The target was the Cgi121-like subunit of the KEOPS complex from Methanosarcinaceae: MNVMILTGITYIKKVSEFLNQLNQIASCNNVLVQAMNADKIAGQEHIMFAIEKALSSIEKGSNLANDPGIEIMRYASGKRQIDEAFSMGVRKGENMLALVVMGDENDVRESVTELKEIITEKPLLKCSSSKINILMAQFNITEEEIDAVGKEKIPDLVIERVALVDYLK

The starting design was a minibinder of 71 residues: SKLLKGYLNQMTYFILLAKYQVKEVKKRAGGKPLTAAEQAEVDGYEAELKEDLKDAKENYKKAEAAEKAAQ

Backbone model:
Amino acid sequence: MNVMILTGITYIKKVSEFLNQLNQIASCNNVLVQAMNADKIAGQEHIMFAIEKALSSIEKGSNLANDPGIEIMRYASGKRQIDEAFSMGVRKGENMLALVVMGDENDVRESVTELKEIITEKPLLKCSSSKINILMAQFNITEEEIDAVGKEKIPDLVIERVALVDYLK
Amino acid sequence: SKLLKGYLNQMTYFILLAKYQVKEVKKRAGGKPLTAAEQAEVDGYEAELKEDLKDAKENYKKAEAAEKAAQ
Repeated sequence: MNVMILTGITYIKKVSEFLNQLNQIASCNNVLVQAMNADKIAGQEHIMFAIEKALSSIEKGSNLANDPGIEIMRYASGKRQIDEAFSMGVRKGENMLALVVMGDENDVRESVTELKEIITEKPLLKCSSSKINILMAQFNITEEEIDAVGKEKIPDLVIERVALVDYLK
Repeated sequence: SKLLKGYLNQMTYFILLAKYQVKEVKKRAGGKPLTAAEQAEVDGYEAELKEDLKDAKENYKKAEAAEKAAQ
């Protein structure tokens, strides 16, 4: 199983048309493609840990979402309830996206090449200063926590929240 | 097939997206009756859902027919 993460910007006129493009690429290349709001991503480890949690949940039969992509998004969002995971979903209008692509190495590479025709690639993966307030709101990170450990530790706090998803009400 | 499963997953996606969006409008209203502007937001999300589901259903039917013709 190979994983690549493509980040970039796109304008979505209709969500159905955008998701249809993703579905075509995923089915033709036999890969999983999942889009998430990049403003709520705290780096590569955040996504990789969410993938690990989702795959473990599916293997154990404890997954809440039937779609593996939505299960990944559920953990990545730090939310237990499936509909709350859509806080990271795509929307009509301007989107800053992280696209998770999973499958065999060559299929993933081909899929990423095709996806670059749909989005304008930008380096949106890192936890930049512009994301701090958004991430604090999404993952319920307090100013007291930031004061104690420093802003540079926000990715670690987010990963901790992802680790705790299964313990939420 | 993977393509057909993808379109079924899209239908679920649209339902959940609209549910989340409507839930957020109601959360901002704090349990009070929706204002005209808030009701318009809800109506807009419901209209988007209807259109997106129609598109997904059409794509599913086209893909299903094409796969049967290729057998």

The site combined a hydrophobic patch (target V15, L19, F86 and V90) with polar flanks: K14, S16, N20, N23, Q24 and S27 along one side, and the acidic D83 and E84 on another. The binder's first helix laid Y13, F14, L16, L17 and Y20 on the patch, while its Y7 and K23 reached the flanks. Its second helix brought E51, D52 and D55 up to target K14 and S16.

Nothing was measured at the bench; all structures and effects on binding came from a model. Each variant was made from the incumbent, the best design up to that point, and compared with it. Changes always refer to binder residues.

K2T, near the start of the first helix, lowered predicted affinity. Threonine rested against target S27 just as lysine had, but farther away binder N9 left target D67 and binder D52 lost its hydrogen bond to the backbone of target S16. A β-branched residue suits a helix less well and may have shifted how the binder sat. Lysine stayed.

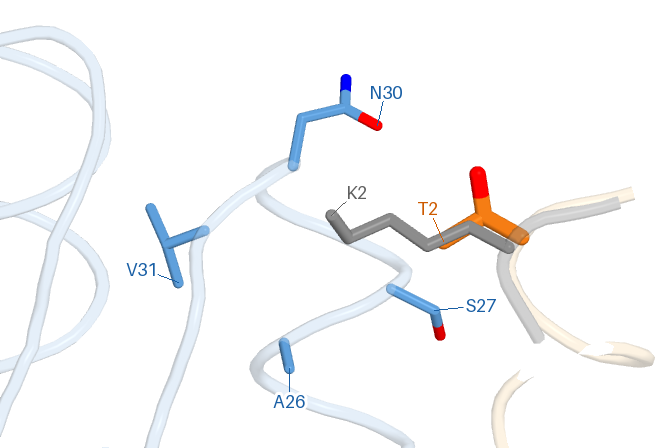
K2T is shown with the old side chain in gray, the new one in orange, and target A26, S27, N30 and V31 in blue. Here and below, any dashes link polar atoms that lie close in one sampled model; the description keeps to bonds found in a majority of the models.

With D55W, in the second helix, predicted affinity fell. The aspartate had formed a salt bridge with target K14 and a hydrogen bond with target S16. Tryptophan gave up both to lean on target N20, and binder D52 lost its bond to the S16 backbone. Bulk was apparently a poor substitute for matched polar partners.

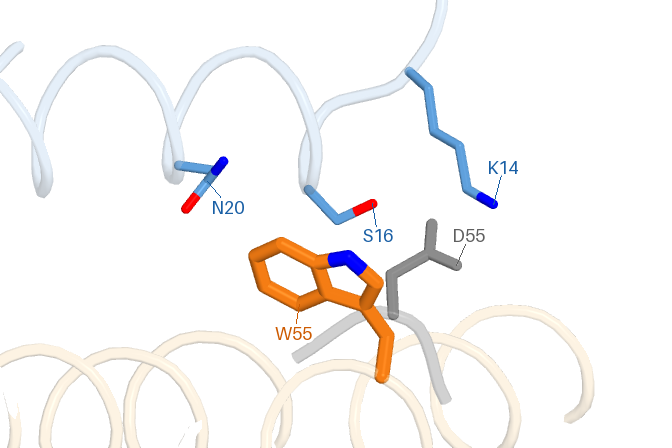
D55W is shown beside target K14, S16 and N20.

M11W, in the first helix, raised predicted affinity, and this variant became the incumbent. Neither methionine nor tryptophan made a consistent contact with the target, so the interface offered no explanation. The larger ring may have improved packing within the binder itself.

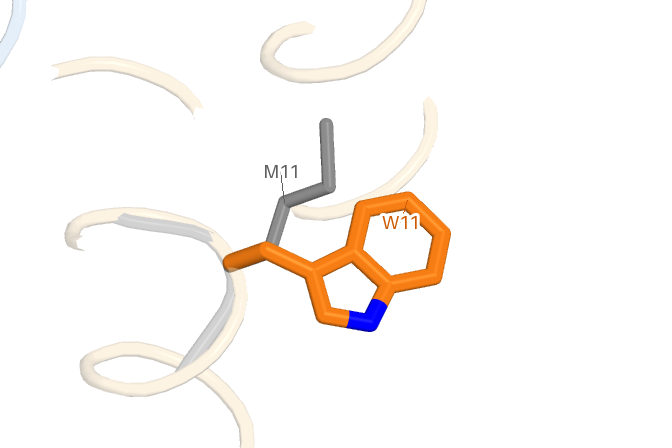
M11W is shown with no target residue close enough to draw.

Predicted affinity rose with D52N, which was carried forward alongside M11W. In the second helix, asparagine did what aspartate had done, lying against target S16 and hydrogen bonding to both its side chain and its backbone. The benefit may have come from shedding a charge while keeping the shape: a neutral amide is cheaper to remove from water and would not repel the binder's nearby E51 and D55.

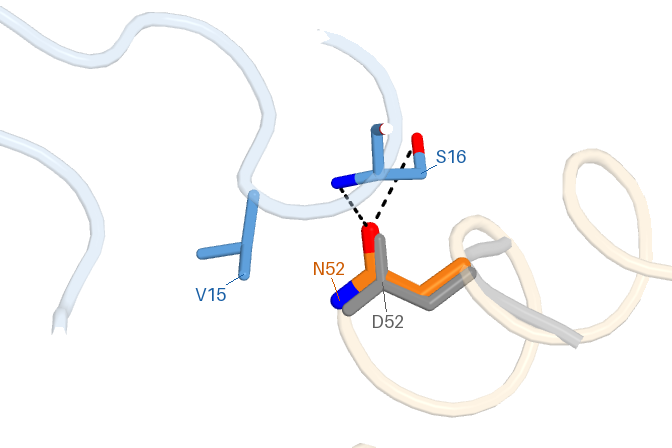
D52N is shown next to target V15 and S16.

L17F gave a lower predicted affinity than the M11W/D52N incumbent. Leucine had touched target F86, and phenylalanine reached target V90 and R91 as well. Although binder K23 gained a hydrogen bond to target Q81, binder L16 lost its packing against target D83, binder K19 its salt bridge to that residue, and binder N52 a hydrogen bond to target S16. The larger ring seemingly fitted only by disturbing the surrounding interface.

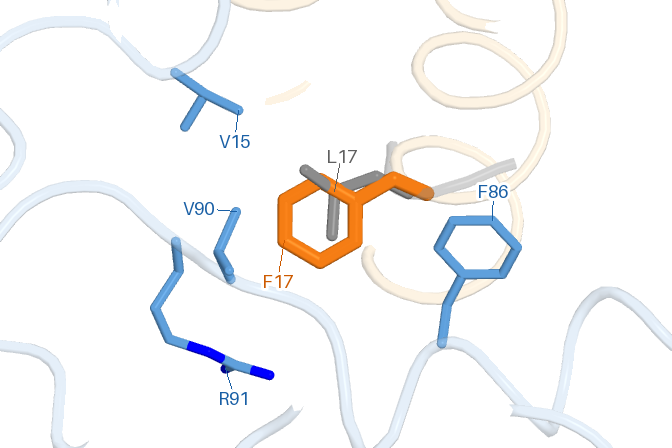
L17F is shown among target V15, F86, V90 and R91.

F14I left predicted affinity about the same and was not adopted. From the middle of the first helix, phenylalanine had covered target V15, S16 and L19. Isoleucine kept the latter two, and binder L17 picked up V15, while binder Y13 and L16 each lost some packing. This part of the patch appeared to accept either hydrophobic shape.

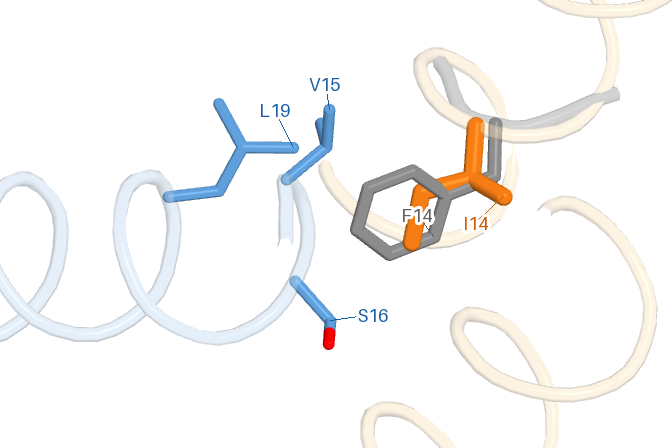
F14I is shown against target V15, S16 and L19.

For N52W, predicted affinity was lower. Tryptophan lay against target V15 and S16 but made none of asparagine's hydrogen bonds to S16. Covering a hydroxyl and a backbone group without giving them partners is generally costly, which could explain why the added surface did not pay.

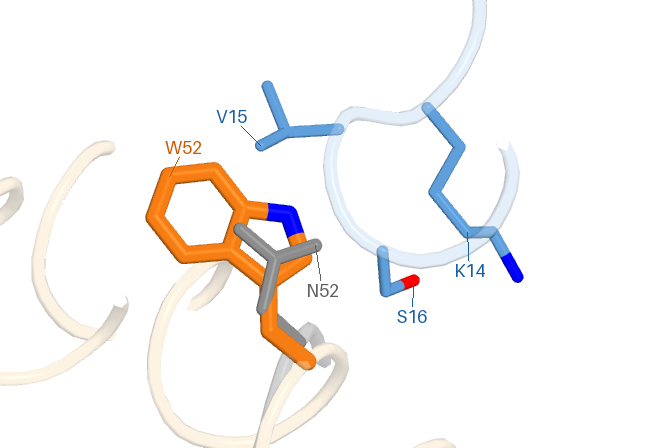
N52W is shown with target K14, V15 and S16.

Q10S made no appreciable difference to predicted affinity, so glutamine was retained. It had reached from the first helix to pack against target L19 and hydrogen bond to its backbone, whereas the short serine only grazed that residue. New packing of binder L3 on target N23 and binder L17 on target V15 may have offset the loss.

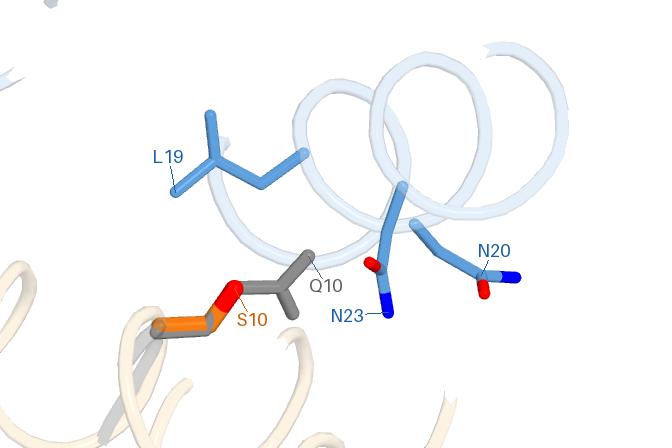
Q10S is shown near target L19, N20 and N23.

L16P reduced predicted affinity. Proline touched target D83 and F86 as leucine had, so the contacts did not account for the drop. The likelier cause lay in the binder's backbone, since proline lacks the amide hydrogen needed to continue a helix and tends to kink it.

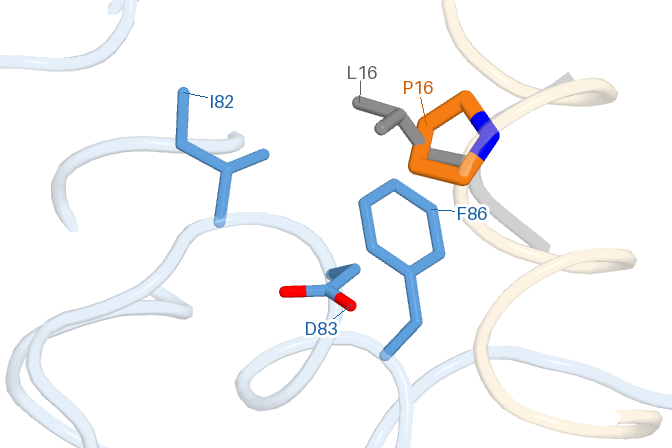
L16P is shown beside target I82, D83 and F86.

The N59Q variant came out lower in predicted affinity. Asparagine, on the second helix, had only brushed target N20, and the longer glutamine settled against it. Meanwhile binder K2 parted from target S27 and N30, and binder N52 lost a hydrogen bond to target S16. The extra reach may have nudged the binder away from more useful contacts.

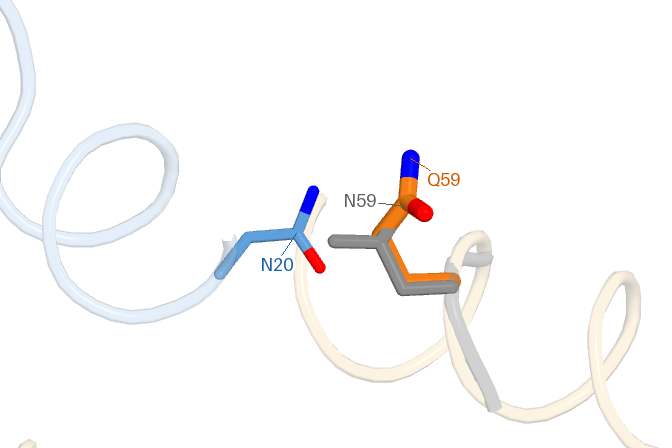
N59Q is shown next to target N20.

After K19R, predicted affinity was essentially unchanged, and the incumbent stood. Lysine had packed against target D83 and formed a salt bridge with it; arginine kept the positive charge but hardly met that residue. Binder Y20 gained contact with D83, so either this compensated or the salt bridge had been worth little, as is common at protein surfaces.

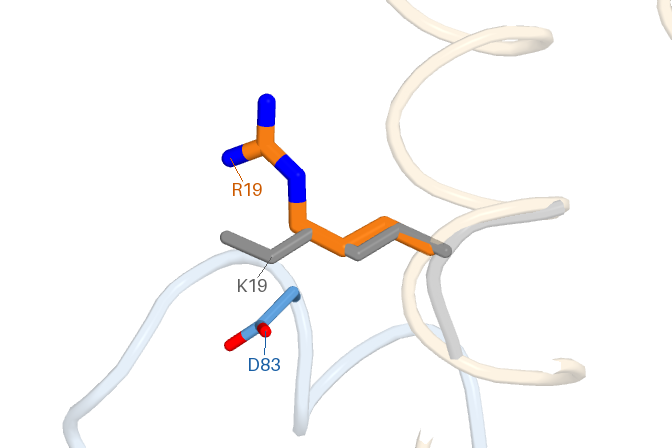
K19R is shown alongside target D83.

L17P sent predicted affinity far lower. Leucine had sat on target F86 in the hydrophobic patch, but with proline the binder could not be placed reliably on the target, leaving no new contacts to interpret. The change probably both removed a useful hydrophobic side chain and distorted the main binding helix.

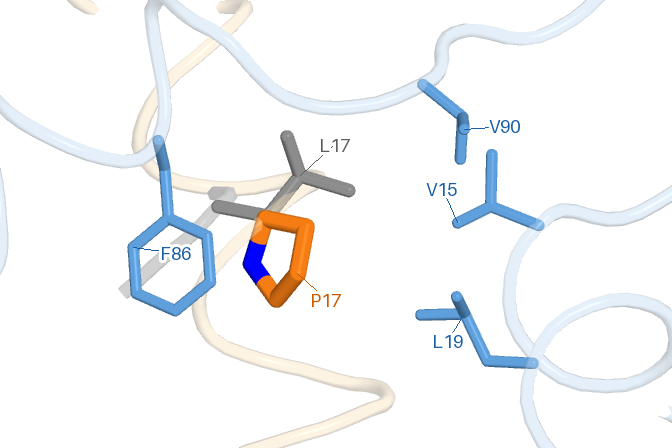
L17P is shown with target V15, L19, F86 and V90.

Predicted affinity dropped steeply with Y7E. Tyrosine had lain against target N20 and hydrogen bonded to target N20 and Q24. Glutamate bonded to target N23 instead, while binder N52 lost its hydrogen bonds to target S16 and binder Y13 left target I70. This row of neutral amides seemed better served by a ring with a hydroxyl than by a carboxylate, which is costly to strip of water.

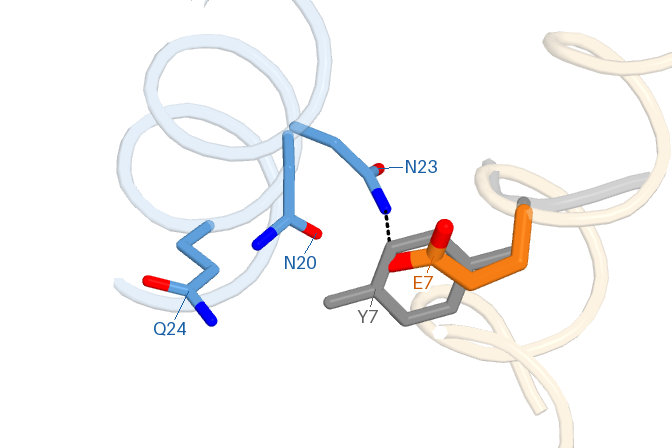
Y7E is shown beside target N20, N23 and Q24.

E48Y, on the second helix, produced a much lower predicted affinity. Glutamate had rested against target K92; tyrosine kept that contact and added packing on target V15 and a hydrogen bond to its backbone. Binder L3 also gained contacts, but the losses included binder N52's bond to the backbone of target S16 and binder K19's salt bridge to target D83. The ring may have crowded the region around S16, and removing an acid near target lysines may have added to the cost.

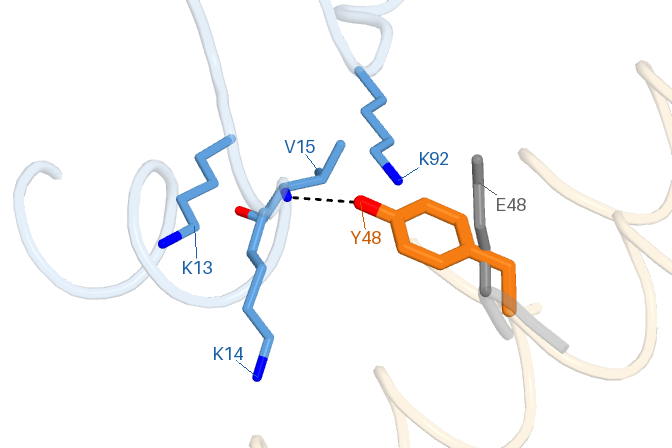
E48Y is shown among target K13, K14, V15 and K92.

With L3R, predicted affinity declined. Arginine preserved leucine's backbone hydrogen bond to target N23 and its packing on target S27. The differences lay elsewhere, as binder Y7 lost its hydrogen bond to target Q24 and binder K19 its salt bridge to target D83. A long, charged side chain one turn from Y7 may have unsettled that tyrosine.

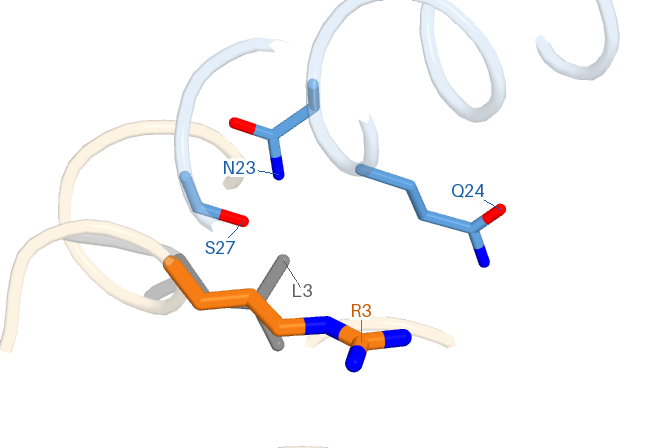
L3R is shown near target N23, Q24 and S27.

Y7L lowered predicted affinity. Leucine only skimmed target N20 and N23 and could not replace tyrosine's hydrogen bonds; binder K2 also left target N30, and binder N52 lost a bond to target S16. The penalty was milder than with glutamate, suggesting that losing the tyrosine was one cost and introducing a negative charge another.

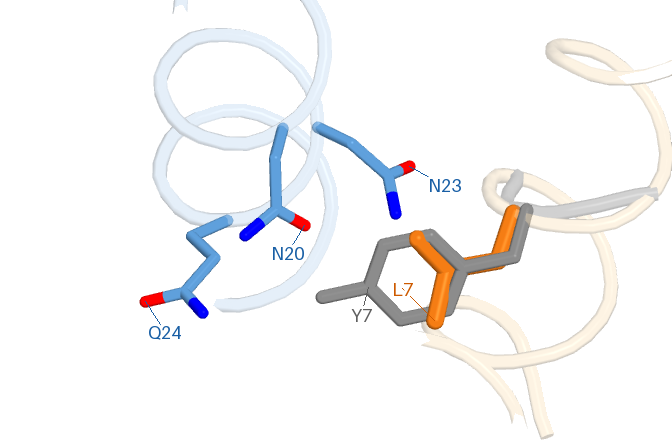
Y7L is shown with target N20, N23 and Q24.

N59P brought a large fall in predicted affinity. Asparagine's glancing contact with target N20 disappeared, which alone seemed too little to explain it. Binder D55 also stopped packing on target S16, and binder K2 and K19 lost interactions at distant parts of the site. Proline plausibly disrupted the second helix, with effects that spread across the interface.

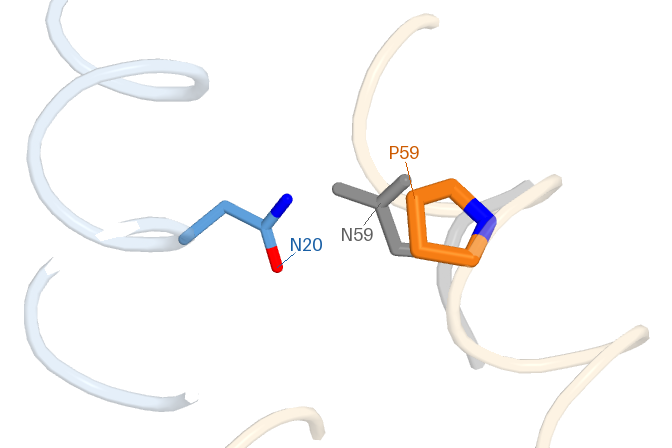
N59P is shown near target N20.

A56V, on the second helix, gave a higher predicted affinity and joined M11W/D52N in the incumbent. Neither alanine nor valine touched the target consistently. Elsewhere, binder L3 and Y7 gained packing on target N23 and binder Y20 on target D83, while binder K19 lost its salt bridge. Valine may have filled space within the binder and adjusted how the first helix met the target.

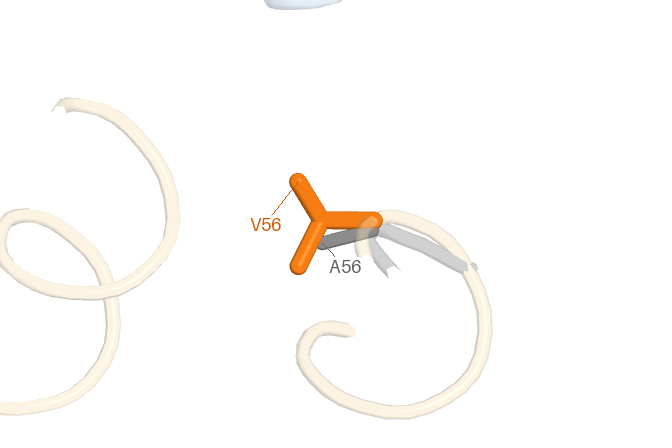
A56V is shown without target residues, as none lay near enough to draw.

N52K left predicted affinity far below that of the new incumbent. Lysine made only passing contact with target V15 and S16, forfeiting asparagine's hydrogen bonds. Binder L3 and Y7 also lost their packing on target N23, and binder Y13 its bond to the backbone of target V90. As with tryptophan, the side chain was probably too large to pair with S16, and a positive charge near target K14 may have made matters worse.

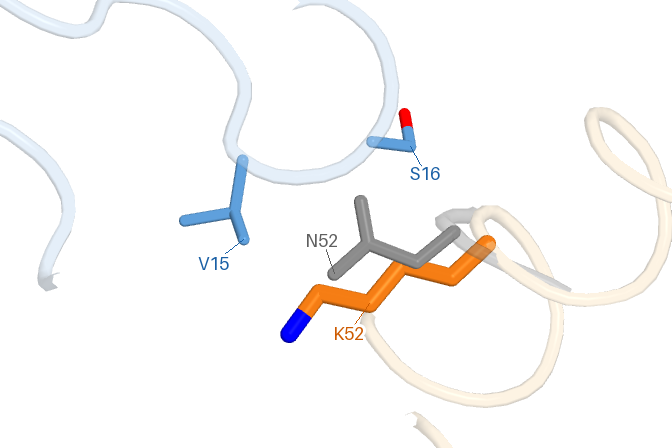
N52K is shown beside target V15 and S16.

The best design overall was M11W/D52N/A56V, with a confidently modelled interface and a far higher predicted affinity than the start: SKLLKGYLNQWTYFILLAKYQVKEVKKRAGGKPLTAAEQAEVDGYEAELKENLKDVKENYKKAEAAEKAAQ

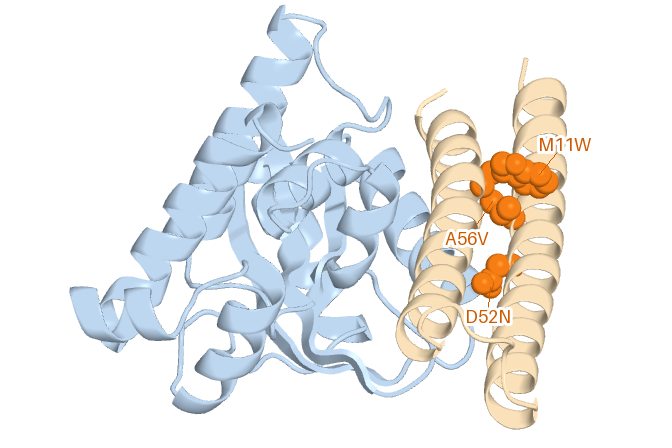
The whole final complex is shown with the target in pale blue, the binder in pale orange and the M11W/D52N/A56V side chains as orange spheres.

Taken together, the predictions favored an unbroken first helix presenting hydrophobic side chains to target V15, L19 and F86. Binder Y13, F14, L16, L17 and Y20 supplied that surface, although Y13 and Y20 were never varied. Position 14 accepted isoleucine, while position 17 did better with leucine than with phenylalanine.

On the polar flanks, the predictions favored tyrosine at binder position 7 for target N20 and Q24, a small neutral amide at 52 for target S16, and acids over aromatic rings at 48 and 55, beside target K92 and K14. Binder K23 and E51 formed salt bridges that went untested, and positions 10 and 19 tolerated serine and arginine respectively. Away from direct contact, tryptophan at 11 and valine at 56 improved predicted affinity, perhaps by supporting the fold.

The changes to avoid in the binder, by these predictions, were proline in either helix, long or bulky residues at 52, loss of the tyrosine at 7 and, less severely, threonine at 2, arginine at 3 and glutamine at 59. Extra local contact did not pay when it came at the expense of hydrogen bonds to target S16.